User: The site on this DUF6294 domain-containing protein is mostly β-strand, with aromatic and aliphatic side chains lying among charged ones. How does an 80-residue minibinder cover the oily parts while satisfying the polar groups?

The target sequence: MRHRFAIASTVAGLIMACVPPAAQAAPVVATMQATCAGRDSCVFVADRDYHAGDCTMFHGASWTLRTGRMVFEGTVTSSDDNDRWEMVVELLNEGGAVLGRVHNPDNLDERFVKQLPNNEDRYFWQAFGSFDNSWYQQTHTIQIRNKC

The starting binder: SLTDKAKAISPDVKILAMIVPTEDKEIVFYRFTSTSKAVIEAIKKEVKALDNVEEDKLPIQKVGNTYYLAARLVFPAGAQ

Backbone model:
């Protein structure tokens, strides 16, 4: 995919032939369930490989929650050079409503980012996150939105 | 403690830790960060010398000018 390009054409008389912006790839969404209520911690584990674009997150990836805190650990790879995995983590209640996003202290737009510079290399990825303490007892599902 | 050992190697090392109790054990997730690869390699040697580390969690990664080491230590329940 070409990441750049809008070609704007200006036509005299205020009629413009516009090239539509390139469609952004939609995030690939995956969900995992566990019950956090009544436990000091809860763990969500990928039971299969997840794919986004040319990239793979291998099964066994884990999102571990305590009240107000998260640690993610997983291994990712790409079949392409100079790729980047972007992951948004949302906490959902039992009814499927989004409680909120897990904040990445290292990224202002609340995304977790891993650079994948060399194809076929496997990159271990650890990320710490934070979220509103009141969401923990209500959390039943994590929803990850991946772009790579 | 591992925190004390890491600070003895370099007082400026950045350490993040999260303690996760389970039914029969306690897992501590660590991240050590430094601009010095040698500091991170020395910390990795200390971590690998422990008998309660999960070895498949010891990769050293580089992001820009910083180096990271993740480690997962397992303690028996009630060790706290």
């Amino acid at each position: 995919m070409r990441h750049r390009f809008a070609i704007a054409s200006t036509v005299a008389g205020l009629i413009m032939a516009c090239v539509p912006p390139a469609a952004q790839a939609a995030p690939v969404v995956a969900t995992m369930q566990a019950t956090c209520a009544g436990r000091d911690s809860c763990v969500f584990v990928a039971d299969r490989d997840y794919h986004a674009g040319d990239c793979t997150m291998f099964h066994g990836a884990s999102w571990t929650l305590r009240t107000g805190r998260m640690v993610f650990e997983g291994t990712v790879t790409s079949s392409d050079d100079n790729d980047r995995w972007e992951m948004v983590v949302e906490l959902l209640n039992e009814g499927g409503a989004v409680l909120g996003r897990v904040h990445n202290p290292d990224n202002l737009d609340e995304r977790f980012v891993k650079q994948l510079p060399n194809n076929e290399d496997r990159y271990f990825w650890q990320a710490f996150g934070s979220f509103d303490n009141s969401w923990y007892q209500q959390t039943h599902t994590i929803q990850i939105r991946n772009k790579c | 403690s591992l925190t004390d050992k890491a600070k003895a190697i370099s007082p400026d090392v950045k350490i993040l830790a999260m303690i996760v109790p389970t039914e029969d054990k306690e897992i501590v997730f660590y991240r050590f960060t430094s601009t010095s690869k040698a500091v991170i390699e020395a910390i990795k040697k200390e971590v690998k010398a422990l008998d309660n580390v999960e070895e498949d969690k010891l990769p050293i990664q580089k992001v820009g000018n910083t180096y990271y080491l993740a480690a997962r230590l397992v303690f028996p329940a009630g060790a706290q």

Advisor: It starts with binder M18 lying against target R66, R69, M70, V71 and F128, and binder F29 against target V71 and E73. Binder R31 and R72 form salt bridges with target D106 and E73, respectively. Every structure and change in binding here is computed, not measured.

User: In which direction do the binder substitutions R31Q and Q61D push predicted binding?

Advisor: Sharply upward, making this mutant the incumbent. On the binder's third strand, D61 turns a hydrogen bond with target K114 into a salt bridge, matching the lysine's positive charge. On the second, Q31 gives up target D106 and F128 for a hydrogen bond to target Q126. Binder A17 loses its backbone bond to target R69. The new charge pair plausibly helps, but neither substitution is isolated.

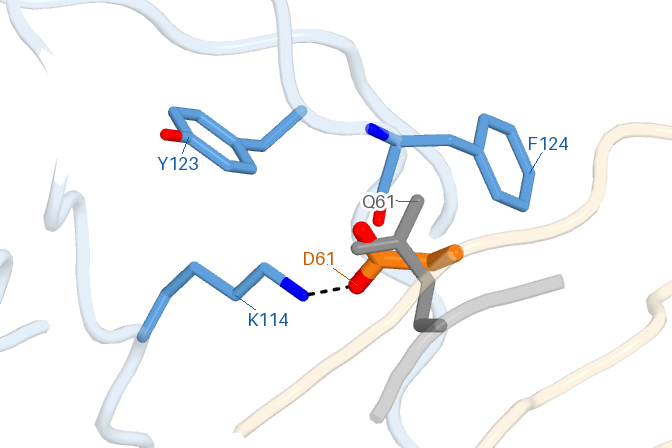
Q61D near target K114, Y123 and F124, with the old side chain gray, the new one orange and target residues blue. Here and below, any dashes link polar atoms that lie close in one sampled model; the text follows the consensus of the predictions, so the two can differ.

User: I'm deciding whether to order I19P with V63L. Is it predicted to bind better or worse than the incumbent?

Advisor: Much worse, with no reliable placement on the target. Binder I19, on the first strand, makes a backbone hydrogen bond to target R66, while third-strand V63 only grazes target K114. Without a dependable structure, the responsible change is unclear.

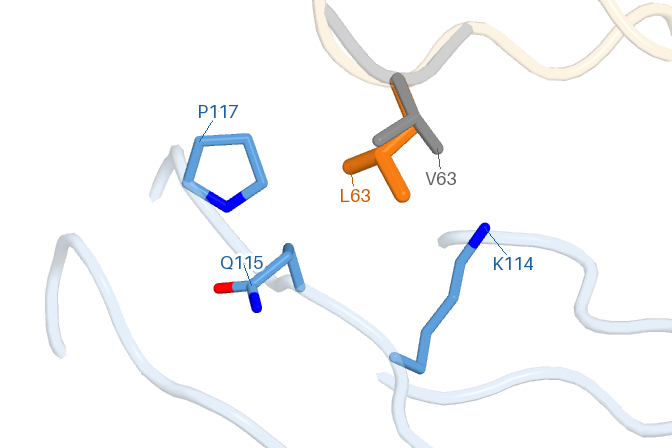
V63L overlaid on the earlier pose, near target K114, Q115 and P117.

User: Does the Y30F, D61I mutant show enhanced predicted affinity?

Advisor: No, greatly diminished, and its position is uncertain. Binder Y30 bonds to target Q126 through its backbone, which phenylalanine could also do. Isoleucine cannot form the salt bridge to target K114, so D61I seems the likelier cause.

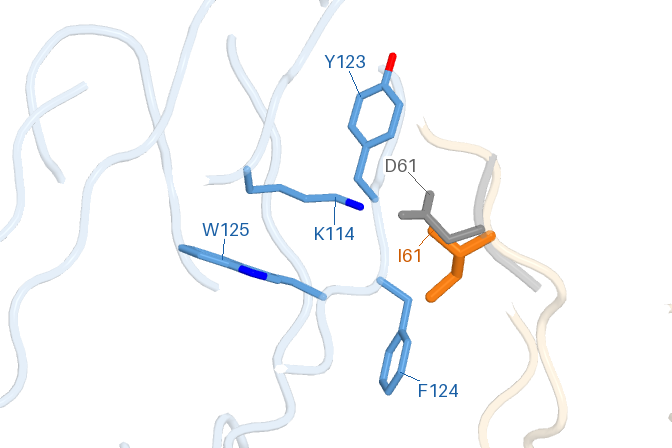
D61I superimposed on the earlier pose, beside target K114, Y123 and F124.

User: With V63L and A79E, does the modelled binder become less sticky?

Advisor: Yes, far less. Binder L63 merely brushes target Q115 instead of K114, and loop position 79 has no steady contact either way. Binder M18 gains target T64 and L65, but binder P21 loses target D40 and S41, and binder F29 loses target F128. V63L is shared with an earlier drop, making it suspect, though its light contact explains little.

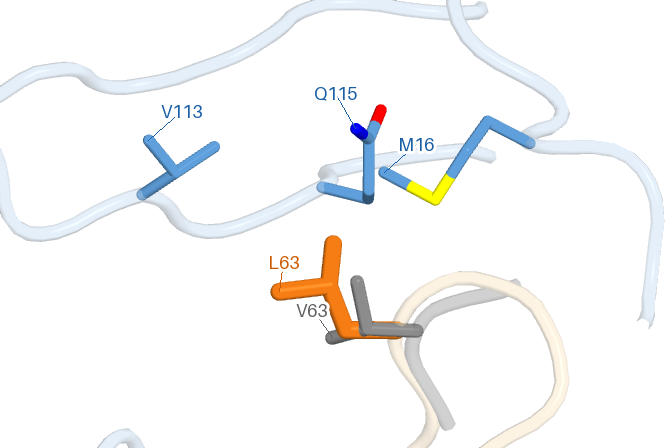
V63L near target M16, V113 and Q115, with the old binder laid onto the new pose.

User: Do L16Y and F29A damage the interface?

Advisor: No, predicted binding improves, and this becomes the incumbent, keeping Q31 and D61. Binder Y16, on the first strand, retains leucine's contact with target F128, extends to P105 and D106, and hydrogen-bonds to D106. Tyrosine suits this mixed patch, offering a ring for packing and a hydroxyl for the carboxylate. Second-strand A29 releases target V71 and E73 but keeps F128.

The binder's contacts also shift: K57 gains target F124, while V20 leaves target T64 and P21 leaves target D40 and S41. The smaller alanine may allow this reseating, but the credit belongs to the pair.

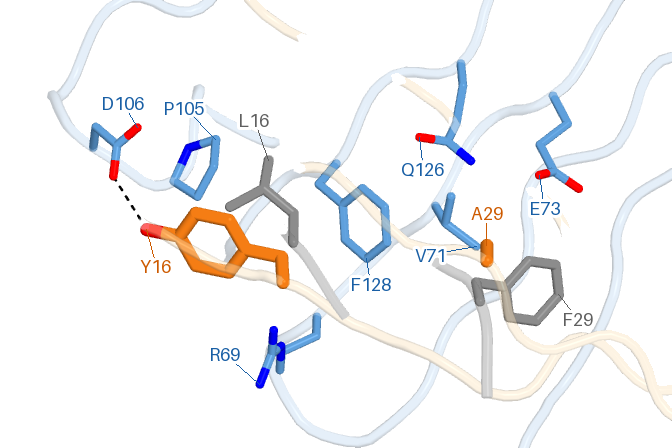
L16Y and F29A among target V71, E73, P105, D106 and F128.

User: Will Y16L with A17K let the binder engage more strongly?

Advisor: No, far less strongly in the prediction, which finds no convincing arrangement. Leucine lacks the hydroxyl for target D106. Binder A17 lies near target R69, where lysine would bring like charges together. Either could contribute.

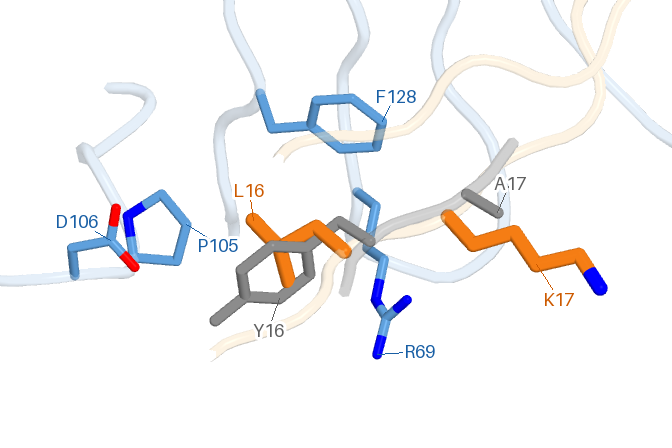
Y16L and A17K near target R69, P105, D106 and F128.

User: Which way do Y16R and Q31P move computed binding?

Advisor: Steeply downward, leaving no trustworthy complex. Arginine could in principle pair with target D106, but it replaces a ring packed against target P105 and F128. Binder Q31 also rests on target F128 in the incumbent, and proline may distort its strand.

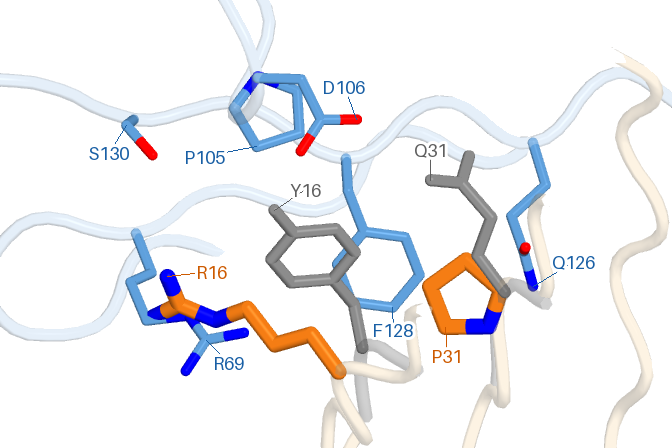
Y16R and Q31P placed on the earlier pose, near target P105, D106, Q126 and F128.

User: Is A17D with R72I a better or worse prospect than the incumbent?

Advisor: Far worse by prediction, with the binder's placement unresolved. Aspartate might seem suited to nearby target R69. However, binder R72, on the fourth strand, packs against target F124 and forms a salt bridge with E73. Isoleucine removes that positive charge, a plausible cost.

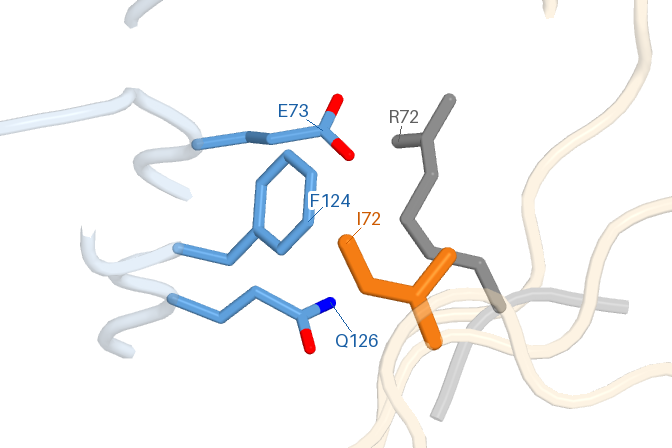
R72I beside target E73, F124 and Q126.

User: Is affinity enhanced by I19P with P59A?

Advisor: No, predicted affinity is comparable, so the incumbent stays. Binder P19 replaces the backbone bond to target R66 with packing against that residue, while loop residue A59 retains only a trace of proline's contact with target F124. Both original contacts appear dispensable here. Since proline is tolerated at 19, V63L looks more responsible for the earlier paired loss.

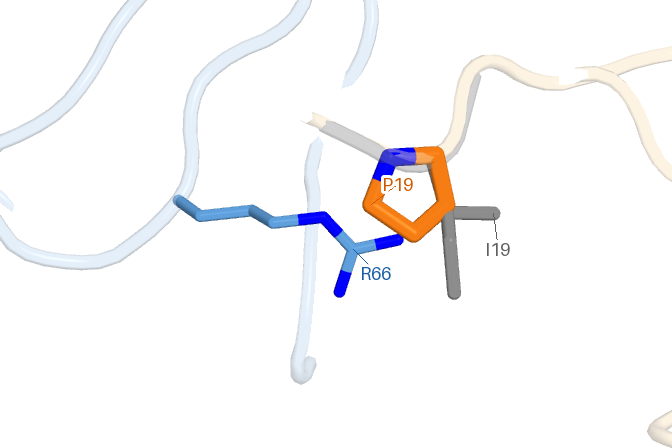
I19P next to target R66.

User: Do A71V and R72G make the binder less sticky?

Advisor: Yes, predicted stickiness falls heavily. Binder V71 loses alanine's backbone hydrogen bond to target Q126. Glycine at 72 surrenders both the salt bridge to target E73 and the packing on F124. Both new residues only skim target Q126, suggesting that the fourth strand loses much of its grip.

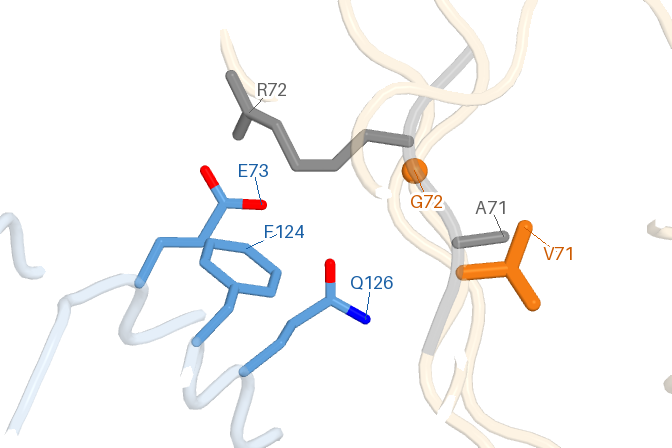
A71V and R72G facing target E73, F124 and Q126.

User: Would K14I with D61V harm the interface?

Advisor: Yes, binding likely suffers badly, and no well-defined pose emerges. Binder K14, on the first strand, pairs with target D106, and binder D61 with target K114. Hydrocarbon side chains can replace neither salt bridge, although their separate costs are unknown.

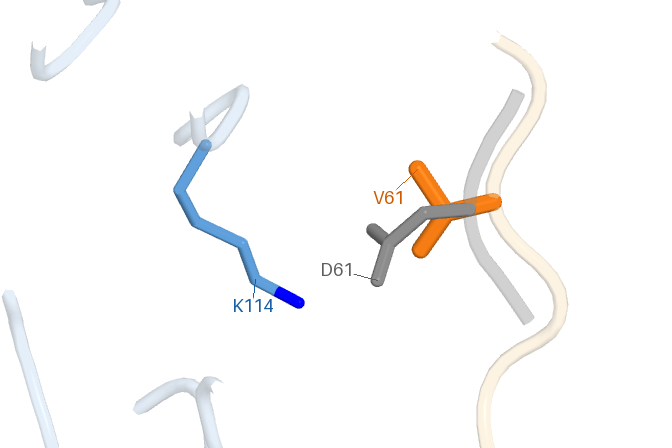
D61V overlaid on the earlier pose, beside target K114.

User: Will A29Y with A71Q strengthen engagement?

Advisor: No, it is predicted to weaken. Binder Y29 reaches target V71 and E73, and the first strand gains packing. But binder Q71 loses the backbone bond to target Q126, and binder K57 and R72 lose packing on target F124. The larger side chains may tip the binder toward one end of the site at the other's expense.

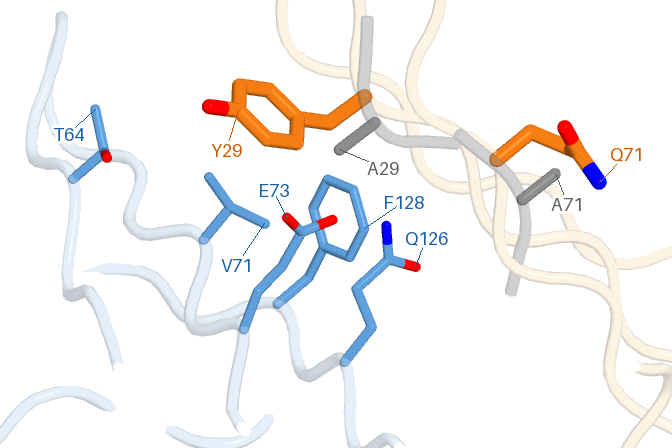
A29Y and A71Q near target V71, E73, Q126 and F128.

User: Where do A71V and R72E take predicted binding?

Advisor: Far downward, with no credible docking. Glutamate puts a negative charge where binder R72 pairs with target E73, so repulsion is plausible. Valine also alters the position that bonds to target Q126, which prevents blaming charge alone.

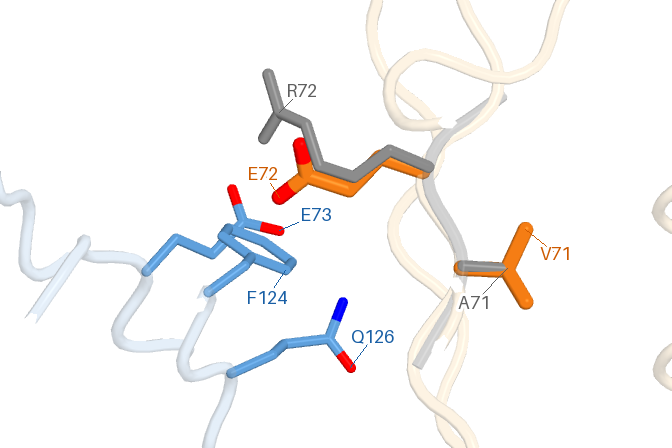
R72E and A71V set onto the earlier pose, near target E73, F124 and Q126.

User: Should I expect better or worse binding from A17N with A29Y?

Advisor: Worse, as modelled. Binder N17 gains a backbone bond to target R69, and Y29 packs against target V71 and E73. Yet binder A71 loses its bond to target Q126, and binder R72 its packing on target E73 and F124. Both Y29 mutants show these losses, this time with position 71 unchanged, suggesting that the bulky ring displaces the fourth strand.

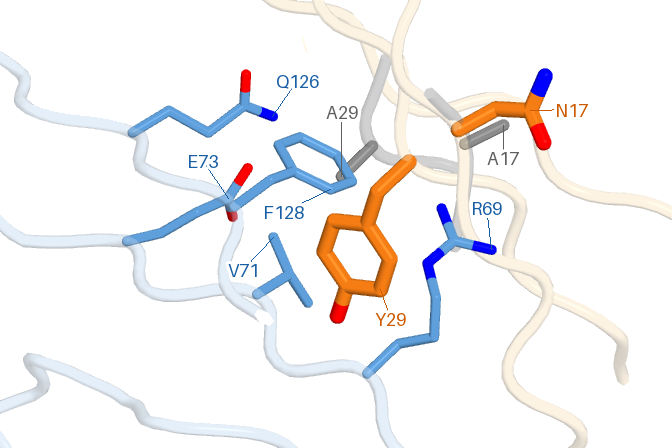
A29Y and A17N near target R69, V71, E73 and F128.

User: Does Y16M with V20L enhance affinity?

Advisor: No, computed affinity is diminished. Binder M16 keeps target F128 but loses P105 and D106, including the hydrogen bond. Binder M18 also leaves target F128. New packing by binder L20 on target T64 and V71, and by binder Y68 on target D106, apparently fails to compensate.

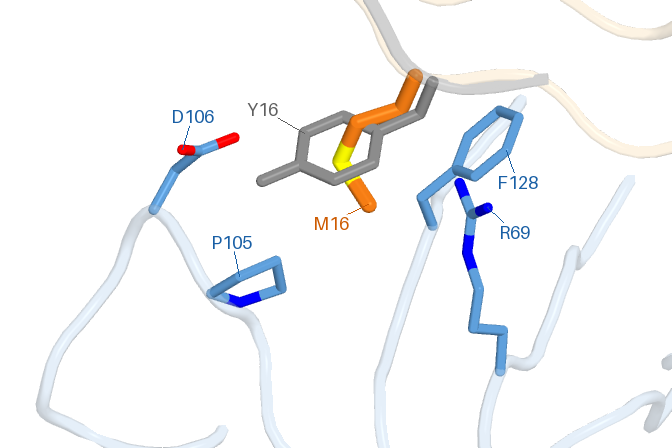
Y16M beside target P105, D106 and F128.

User: Is the A29M, K57S mutant less sticky?

Advisor: Yes, much less in the model, which cannot place it with confidence. Methionine adds bulk beside target F128, while serine shortens the binder loop side chain resting on target F124. Crowding, lost packing or both could be responsible.

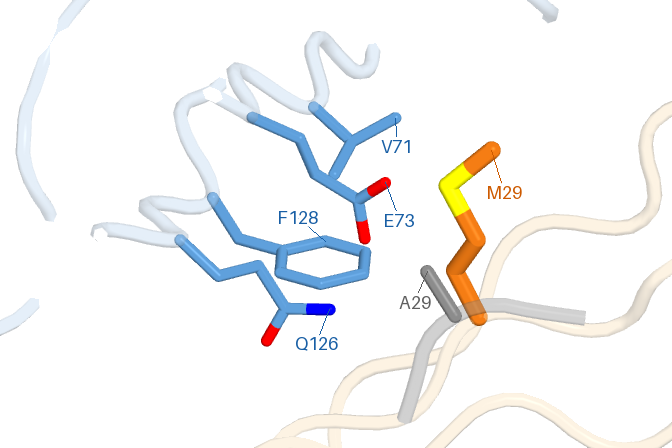
A29M near target V71, E73, Q126 and F128.

User: Do Y16I and K57I compromise the interface?

Advisor: Yes, a large loss is predicted, and the binding geometry is unsettled. Isoleucine has no hydroxyl for target D106, and its short, branched shape may not reproduce binder K57's reach to target F124. Greater hydrophobicity evidently isn't enough here.

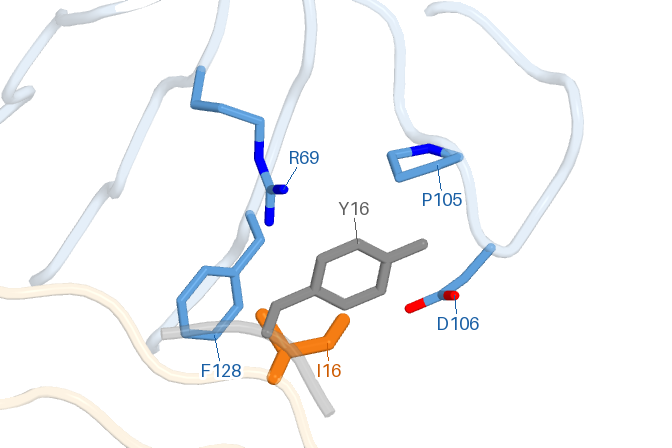
Y16I near target P105, D106 and F128.

User: Will V20S with Q31Y give a stronger hold?

Advisor: No, the expected hold is far weaker, with no dependable orientation. Binder V20 has only glancing contact with target T64, V71 and E73. Tyrosine at 31 might crowd target F128, which binder Y16, M18 and A29 already touch, but the contacts don't establish a cause.

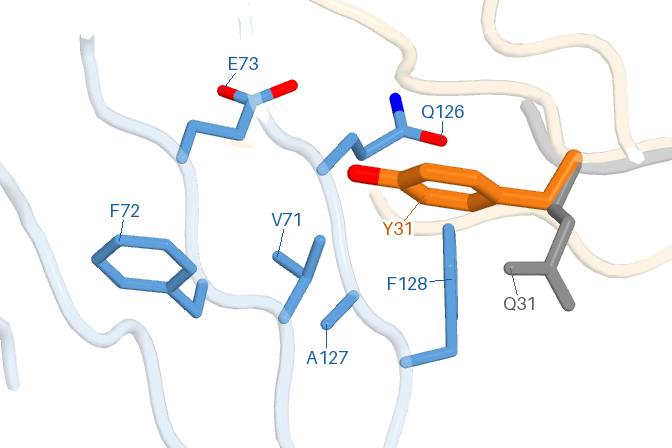
Q31Y superimposed on the earlier pose, near target V71, Q126 and F128.

User: Which design comes out best overall?

Advisor: The one carrying L16Y, F29A, R31Q and Q61D. It has a confidently modelled interface and is predicted to bind far better than the start.

Its sequence: SLTDKAKAISPDVKIYAMIVPTEDKEIVAYQFTSTSKAVIEAIKKEVKALDNVEEDKLPIDKVGNTYYLAARLVFPAGAQ

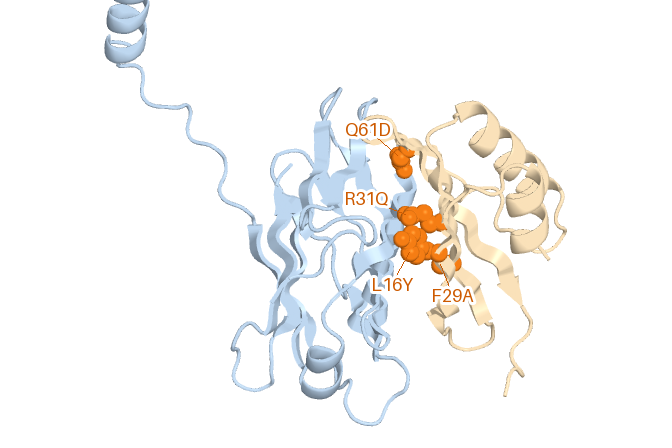
The final complex, with the target pale blue, the binder pale orange and side chains changed from the start as orange spheres.

User: So what does this target want from a binder?

Advisor: The predictions favor a packed center around target F128, flanked by complementary charges. Binder M18 spans target T64, R66, R69, M70, V71 and F128, though it is never varied. Tyrosine at binder 16 supplies packing and a hydrogen bond to target D106, alongside small A29 and medium-sized Q31.

Around that center, the favored pairings are binder D61 with target K114, binder R72 with target E73, and binder K14 with target D106. Binder Y30 and A71 make backbone bonds to target Q126, and the long side chains of binder K57 and R72 cover target F124. Binder 19 and 59 appear more forgiving.

The predictions disfavor removing or reversing those charges, replacing Y16, enlarging 29 or 71, and putting leucine at 63. Because substitutions always come in pairs, these preferences for individual positions remain inferences.